# Designing a minibinder for an Aquisalimonas RES domain protein

The target, a RES domain-containing protein from Aquisalimonas: MDELLTRITDFDRRVSRNVVGLRTSQDLFDDLTDGDAGLSYTAAALEAQVKGELAPPDQLSRAFLYATAVEYPFRTEPWHQSRYSDGTFPVWYASLDKATTIAETGYHMARHELAVEGVSEVVVRERAVYTVHCRALLIDLSGQGDAHPELVHGTDYGFTQALGRRISHEGHPGLLAPSARHPGGTNTVIFRQAVLSAPQLACYLRYLFDPRTGELVVERSPGTVYQRLWF

The 75-residue starting binder: SLVDLVLALQNSDNLFETFKELYKKYKKELLEEAKKLTPEQKEIFKEIFNELMKQASMTKEGRKEYEKILNEMLG

Predicted complex (target, then binder):
Amino acid sequence: MDELLTRITDFDRRVSRNVVGLRTSQDLFDDLTDGDAGLSYTAAALEAQVKGELAPPDQLSRAFLYATAVEYPFRTEPWHQSRYSDGTFPVWYASLDKATTIAETGYHMARHELAVEGVSEVVVRERAVYTVHCRALLIDLSGQGDAHPELVHGTDYGFTQALGRRISHEGHPGLLAPSARHPGGTNTVIFRQAVLSAPQLACYLRYLFDPRTGELVVERSPGTVYQRLWF
Amino acid sequence: SLVDLVLALQNSDNLFETFKELYKKYKKELLEEAKKLTPEQKEIFKEIFNELMKQASMTKEGRKEYEKILNEMLG
């Protein structure tokens, strides 16, 4: 364990976070002129207007975007267990690229949908991919998955949860970790909200998962296949 | 809050289970907030929750339970 914690990287770049998307139209993939008109965004603007303390719409948009892409995992107690947290402290996950986020989110969707009995229809899920600026000195475990297979274990998170607890407790803002779901991919695991800034909506994706075959089709726009995965 | 429920669903892997858990846990607070909404605001939140739950896998019984919760909260 101590040998794993010796490499530190001065990290300064944008990273990708992939969450459930909100859309009012199936055609938004090709035409993003209405892409920021999601129902949550509209509801937040109307709520503020009616409560009598109006903020400019761009301030509401930035506040909602920040809450969705960055803030929510840090402010919600109790926190959930995950690969690098036992649920006693917050953690924010992103990936160095969109493809890694797709493998990570696709795995979790597929695992859930394959466990649901009696459902044989294609499941459609909208995703929103944000980029977020991350500036921090990060513990660097990228590329260590072959030498330390515990870092990329499919189901047993005991080792990585112990690492995350130690790194967070020692005051480090986070780490770079090998992706268990996308070989060669790297995730950013962040414990300190303050190192994250400037979220931007990068794109929407549509996932079509067939639980009968285990195929996930990822579309950039309706009918335009971006990627296919099997689970 | 109702907005916090939306944020939770966007950050969740299990949309319907998260919706049910948080409604049960925060039912009193959610109903109190919903009473303050105009009919137009209630319809906007109904649309948002319906759009999110379209993306969830639900049994027929689960769909009925969702509709019951939605009517109770935002009826």

The target site combines nonpolar residues (V20, L22, F64, A67) with Y72 and polar or charged groups (R17, R75, H112, E113, R125, E126). All structures and binding outcomes here are predictions, with no measurements behind them.

Each step mutates the template, the best design so far. Mutated positions are always the binder's, and the residues they touch are the target's.

## Step 1

What's the verdict on D to Y at position 4, N to Y at 11 and S to Y at 57? The original residues make polar contacts with target R75, R17 and E113, respectively.

Result: Unfavourable, with far weaker predicted binding. No reliable pose emerges, perhaps because bulky rings cannot replace these compact polar groups.

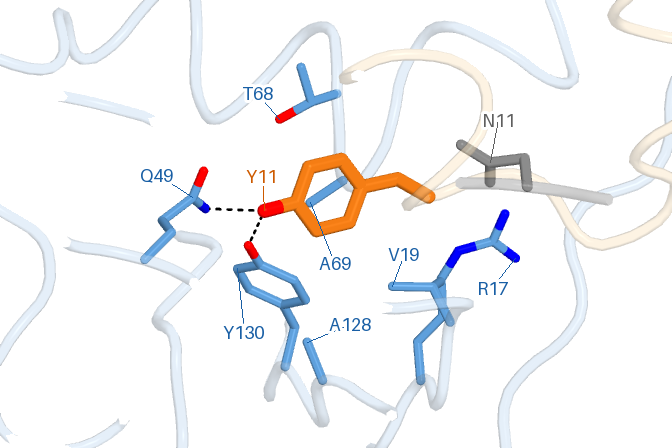
N to Y at position 11 near target R17 and T68, with the old side chain gray, the new orange and target residues blue. These views use one predicted model apiece and draw its polar contacts as dashes; the description keeps to bonds found in a majority of the models.

## Step 2

Binder L7 and N11 touch target Y72, and Q10 hydrogen-bonds to V20. Do L to P at position 7, Q to M at 10 and N to Q at 11 improve, impair or maintain binding?

Result: They are predicted to maintain it, and the template stays. M10 keeps the backbone bond to V20 and Q11 still bonds to R17, which may explain the tolerance.

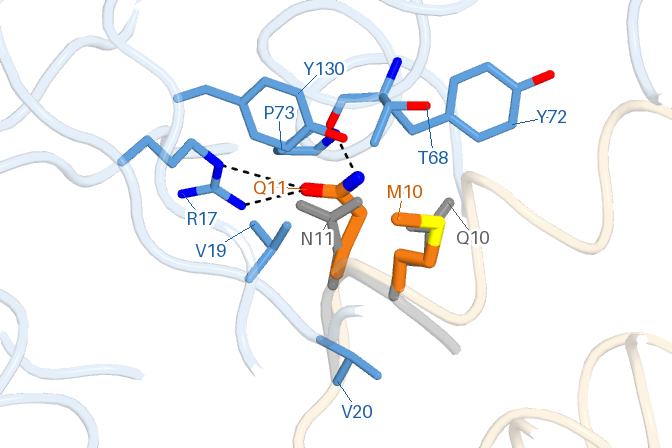
Q to M at position 10 and N to Q at 11, near target R17 and V20.

## Step 3

Binder D13 touches H108 and R125, I48 touches L22, and E47 has no steady partner. What happens to affinity with D to Y at position 13, E to W at 47 and I to T at 48?

Result: Predicted affinity falls. In a shifted pose, W47 reaches T24, but Y13 loses the R125 bond and T48 only grazes L22, losses that may outweigh the gain.

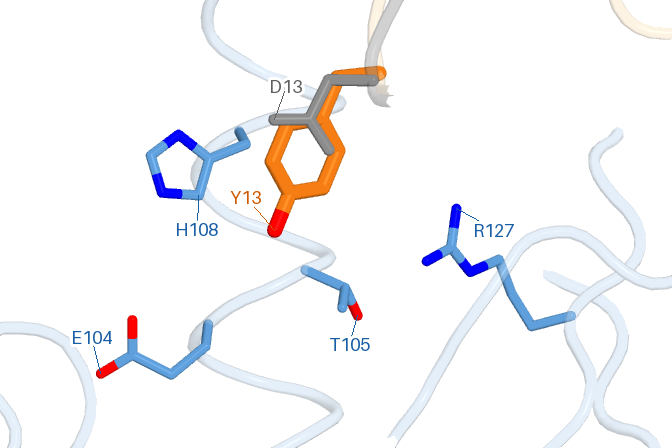
D to Y at position 13, near target T105 and H108.

## Step 4

Binder D4 pairs with R75, L9 grazes V20, and N11 bonds to R17. In what direction would D to E at position 4, L to F at 9 and N to Y at 11 move binding?

Result: Sharply downward in the prediction, with no dependable pose. Tyrosine at 11, shared with step 1, is a suspect.

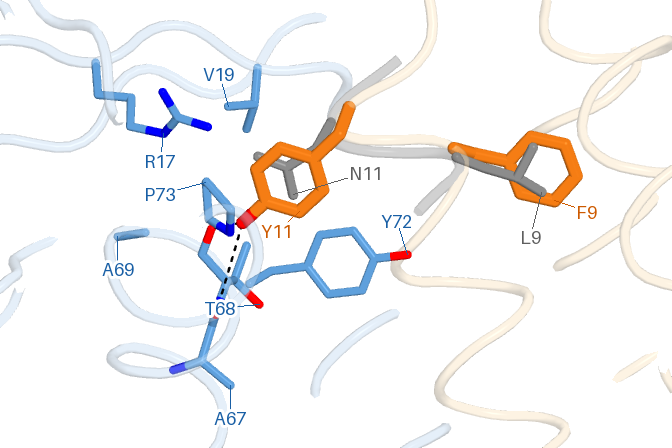
N to Y at position 11 and L to F at 9, near target R17 and Y72.

## Step 5

What's the binding outcome of N to G at position 11, N to Y at 14 and E to R at 51? The original residues contact R17, H112 and L22, respectively.

Result: A large predicted reduction, leaving the pose uncertain. Glycine has no side chain to bond with R17, which plausibly contributes.

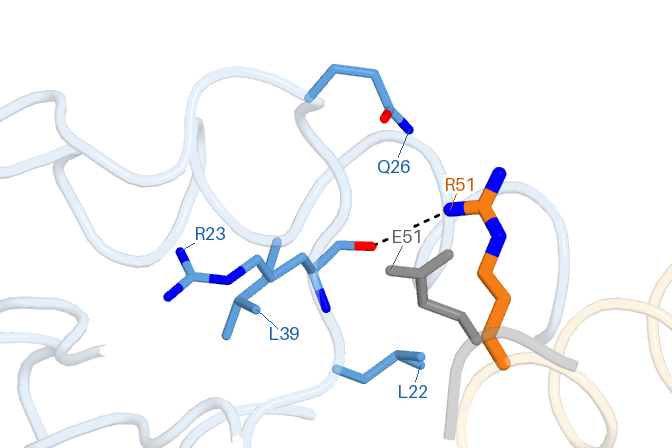
E to R at position 51, near target L22 and R23.

## Step 6

Binder L7 lies against F64 and Y72, Q10 bonds to V20, and S57 bonds to E113. Is the variant with L to P at position 7, Q to M at 10 and S to T at 57 the better binder?

Result: Yes, predicted better, and it becomes the template. The pose shifts, M10 nestles among V20, L22 and T68, and T57 bonds to both E113 and R125. Step 2 also has P7 and M10, so gaining T57, keeping N11, or both likely makes the difference.

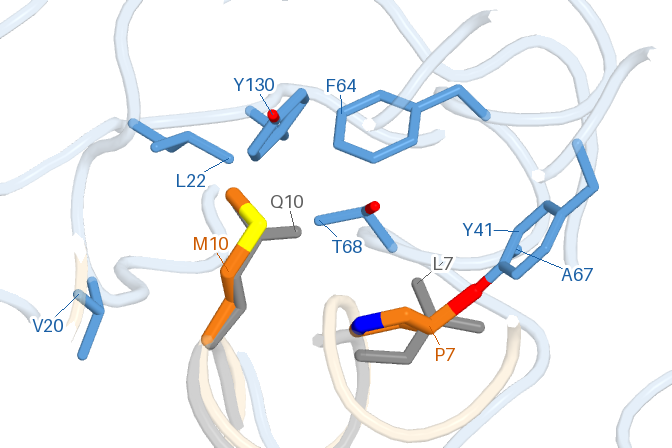
Q to M at position 10 and L to P at 7, near target V20, L22 and T68.

## Step 7

Binder V3 touches T42, N11 bonds to R17 and T68, and I44 meets L28 and L32. What's the verdict on V to M at position 3, N to Q at 11 and I to T at 44?

Result: Unfavourable, with weaker predicted binding. M3 moves to L32 while Q11 and T44 keep their partners, so the contacts offer no clear explanation.

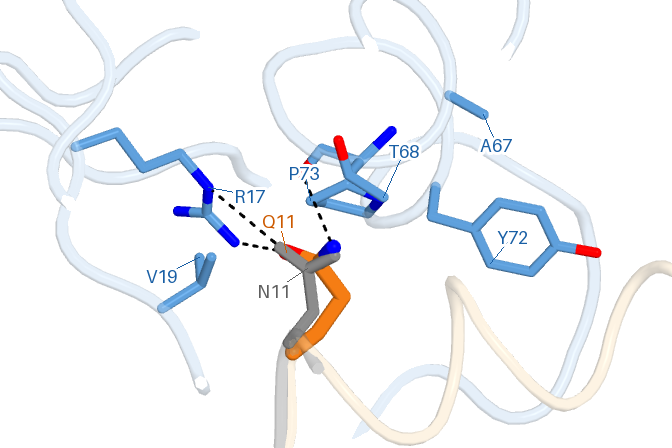
N to Q at position 11, near target R17 and T68.

## Step 8

Binder L9 grazes V20, A56 grazes R125, and E47 lacks a steady partner. Do L to F at position 9, E to H at 47 and A to H at 56 improve, impair or maintain binding?

Result: They are expected to maintain it, and are not kept. H56 gains contact with H112, perhaps offset by binder P7 and I48 losing some packing.

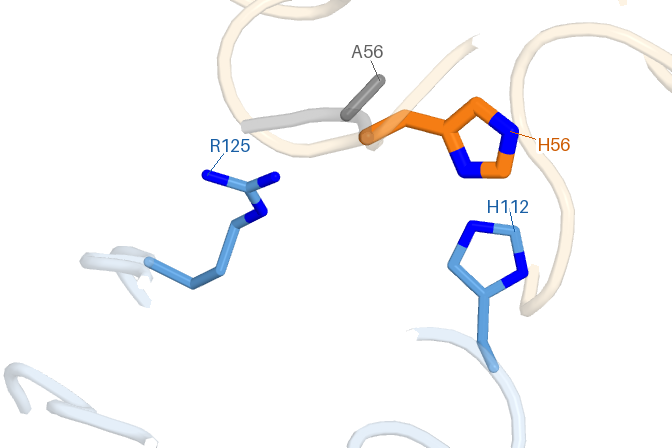
A to H at position 56, near target H112 and R125.

## Step 9

Binder L9 grazes V20, L15 rests on it, and I48 touches L46. What happens to affinity with L to I at position 9, L to A at 15 and I to L at 48?

Result: Modelled affinity falls. A15 no longer reaches V20 and L48 leaves L46, suggesting a cost from lost nonpolar contact.

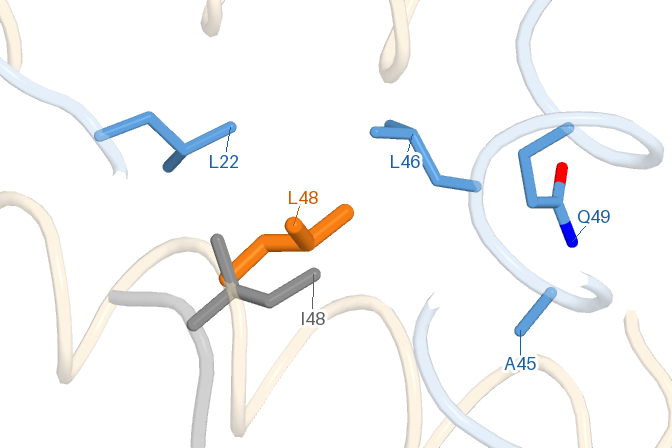
I to L at position 48, near target L22 and L46.

## Step 10

Binder Q55 bonds to E126's backbone, T57 bonds to E113 and R125, and D13 now lacks a steady partner. Which way would D to K at position 13, Q to D at 55 and T to Q at 57 move binding?

Result: Far downward, as computed. D55 puts a negative charge beside E126, and Q57 loses threonine's hydrogen bonds. Both probably hurt.

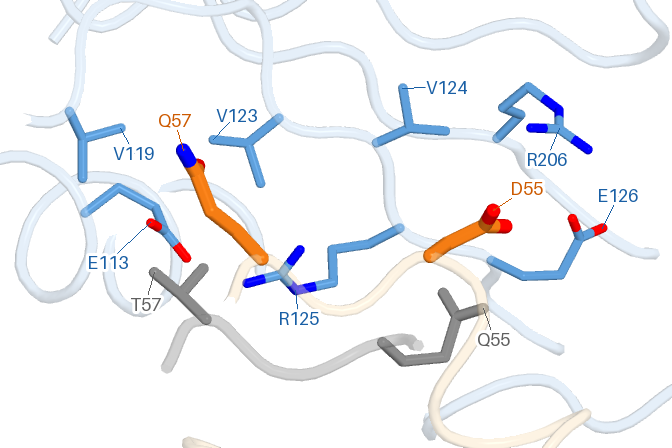
Q to D at position 55 and T to Q at 57, near target E113, R125 and E126.

## Step 11

Binder L9 grazes V20, E21 bonds to H80, and E51 touches L22. What's the binding outcome of L to K at position 9, E to G at 21 and E to L at 51?

Result: A large predicted reduction, with no trustworthy pose. Glycine in a helix and a charge replacing leucine may unsettle the binder's fold.

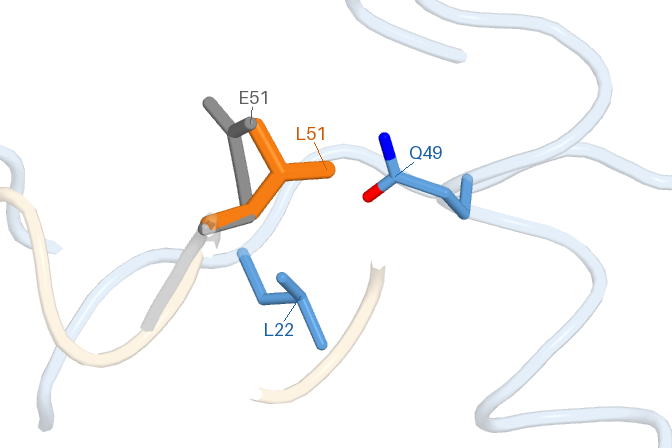
E to L at position 51, laid onto the template's pose near target L22 and Q49.

## Step 12

Binder P7 touches A67, T68 and Y72, E21 meets P78 and H80, and E51 meets L22. Do P to V at position 7, E to W at 21 and E to S at 51 make a better binder?

Result: No, predicted comparable, so the template stays. V7 fits against F64, A67 and Y72. W21 and S51 make little contact, suggesting neither glutamate is essential.

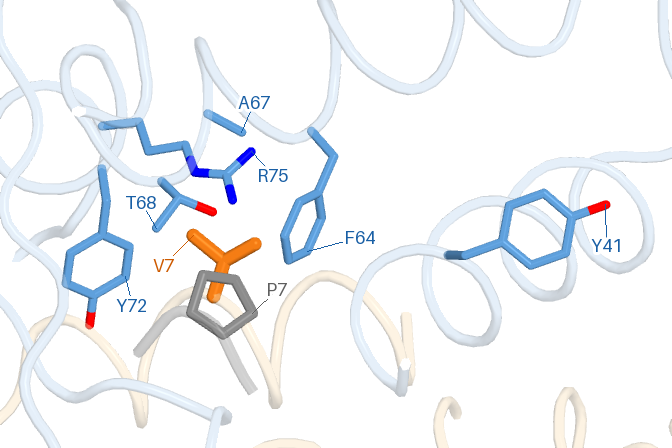
P to V at position 7, near target F64, A67 and Y72.

## Step 13

Binder M10 touches V20, L22 and T68, Y26 grazes E77, and T57 bonds to E113 and R125. What's the verdict on M to L at position 10, Y to D at 26 and T to P at 57?

Result: Unfavourable, with weaker computed binding. L10 trades L22 for F64, D26 has no steady partner, and P57 loses the hydrogen bonds. Any of these could contribute.

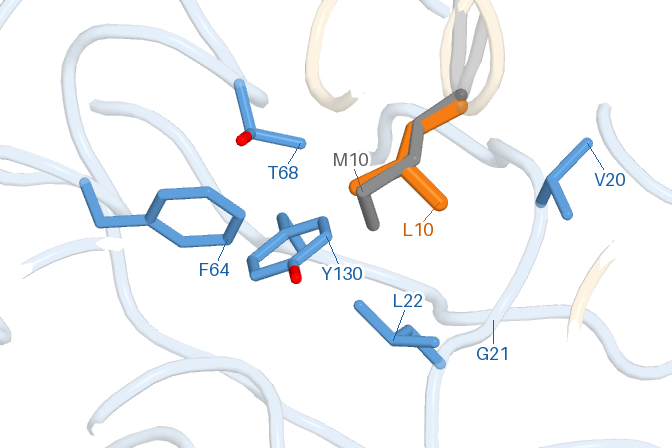
M to L at position 10, near target V20, L22 and F64.

## Step 14

Binder P7 touches A67, T68 and Y72, F45 touches L46, and R63 has no steady partner. Do P to L at position 7, F to Y at 45 and R to K at 63 improve, impair or maintain binding?

Result: They are predicted to impair it. L7 keeps proline's partners, but Y45 moves to V50 and binder T57 loses its R125 bond, hinting at a poorer overall fit.

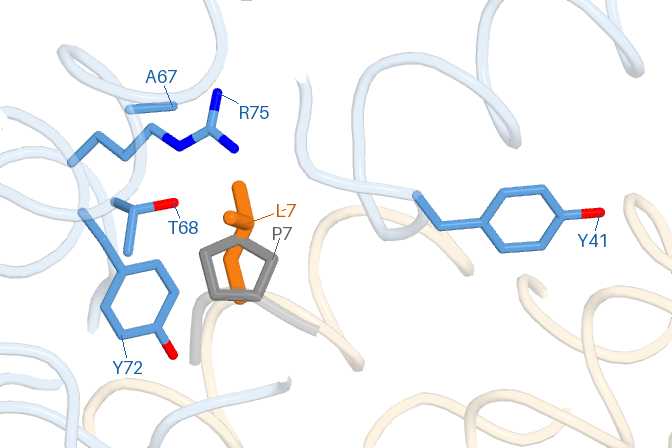
P to L at position 7, near target A67, T68 and Y72.

## Step 15

Binder K25 and Y26 graze E77, while Q55 touches V20 and bonds to E126's backbone. What happens to affinity with K to M at position 25, Y to H at 26 and Q to K at 55?

Result: Predicted affinity falls steeply. K55 forms a salt bridge with E126 but loses those glutamine contacts. Together with step 10, this suggests a neutral amide suits the spot better than either charge.

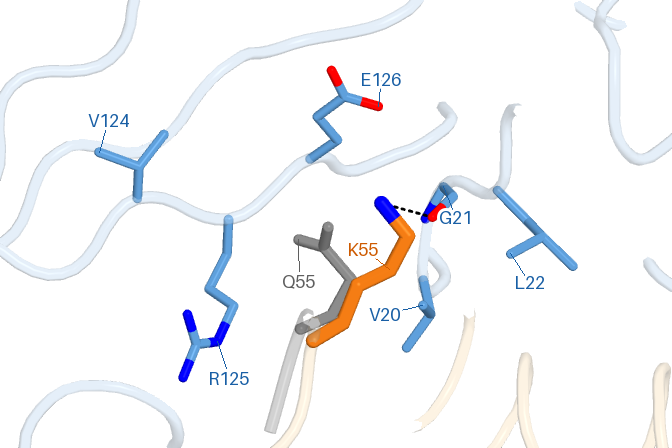
Q to K at position 55, near target G21 and E126.

## Step 16

Binder V6 touches F64, P7 meets A67, T68 and Y72, and T57 bonds to E113 and R125. In what direction, if any, would V to I at position 6, P to I at 7 and T to G at 57 move binding?

Result: Predicted binding stays put, as does the template. The pose shifts, and new packing of binder I7 and V3 on F64 may make up for what I6 and G57 lose.

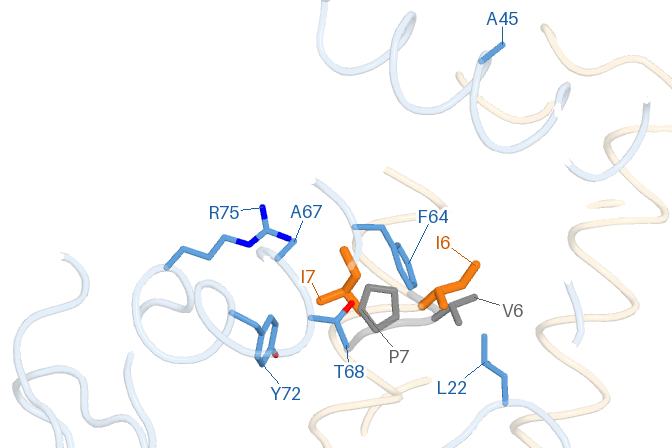
P to I at position 7 and V to I at 6, near target F64 and Y72.

## Step 17

Binder A8 touches Y72, E51 touches L22, and A56 grazes R125. What's the binding outcome of A to M at position 8, E to D at 51 and A to V at 56?

Result: A predicted reduction, even though M8 reaches T76 and D51 bonds to S25. Binder I48 leaves L46, but the contacts do not clearly explain the drop.

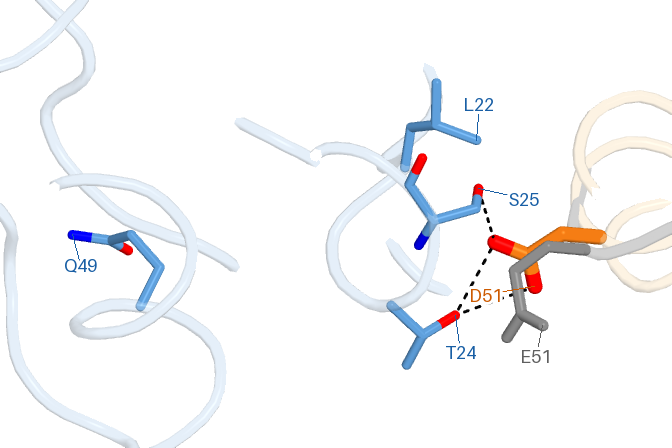
E to D at position 51, near target L22 and S25.

## Step 18

Binder A8 touches Y72, I44 meets L28 and L32, and A56 grazes R125. Is the variant with A to G at position 8, I to T at 44 and A to F at 56 the better binder?

Result: Yes, predicted better, and it becomes the template. F56 lies against H112, and the backbones of binder K54 and T57 gain bonds to R125 and H112. G8 and T44 lose contact, so the ring is a plausible contributor, though it is never tested alone.

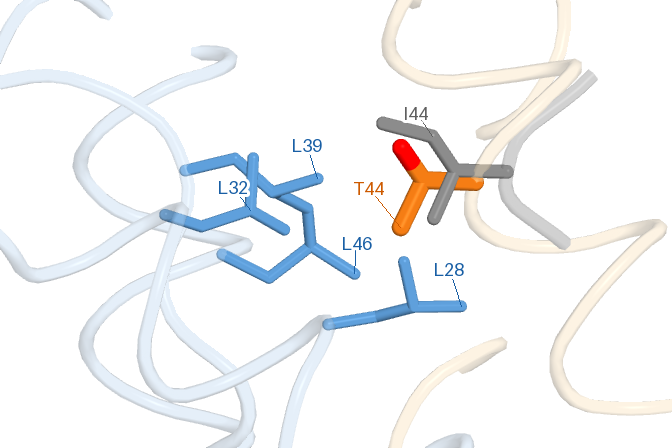
I to T at position 44, near target L28 and L32.

## What the target wants

The best design combines the mutations of steps 6 and 18 and is predicted to bind far better than the start: SLVDLVPGLMNSDNLFETFKELYKKYKKELLEEAKKLTPEQKETFKEIFNELMKQFTMTKEGRKEYEKILNEMLG

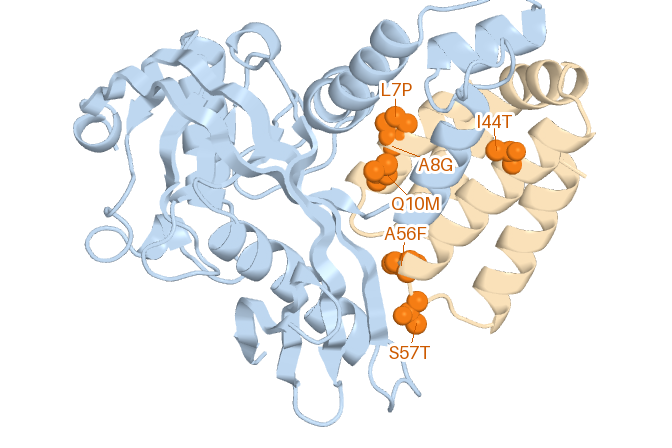
The final complex, with the target pale blue, the binder pale orange and side chains that differ from the start as orange spheres.

Because mutations come in groups, preferences at single positions are inferences. On the binder's first helix, the predictions favor proline, valine or isoleucine at 7 against A67 and Y72, methionine at 10 against V20 and L22, and asparagine at 11 bonding to R17. The best design also retains D4 paired with R75 and L15 on V20.

Farther along, they favor glutamine at 55 beside E126, phenylalanine at 56 on H112, and threonine at 57 between E113 and R125, although glycine there is tolerated in one combination.

They disfavor variants with tyrosine or glycine at 11, either charge at 55, or reduced nonpolar contact at 15 and 48.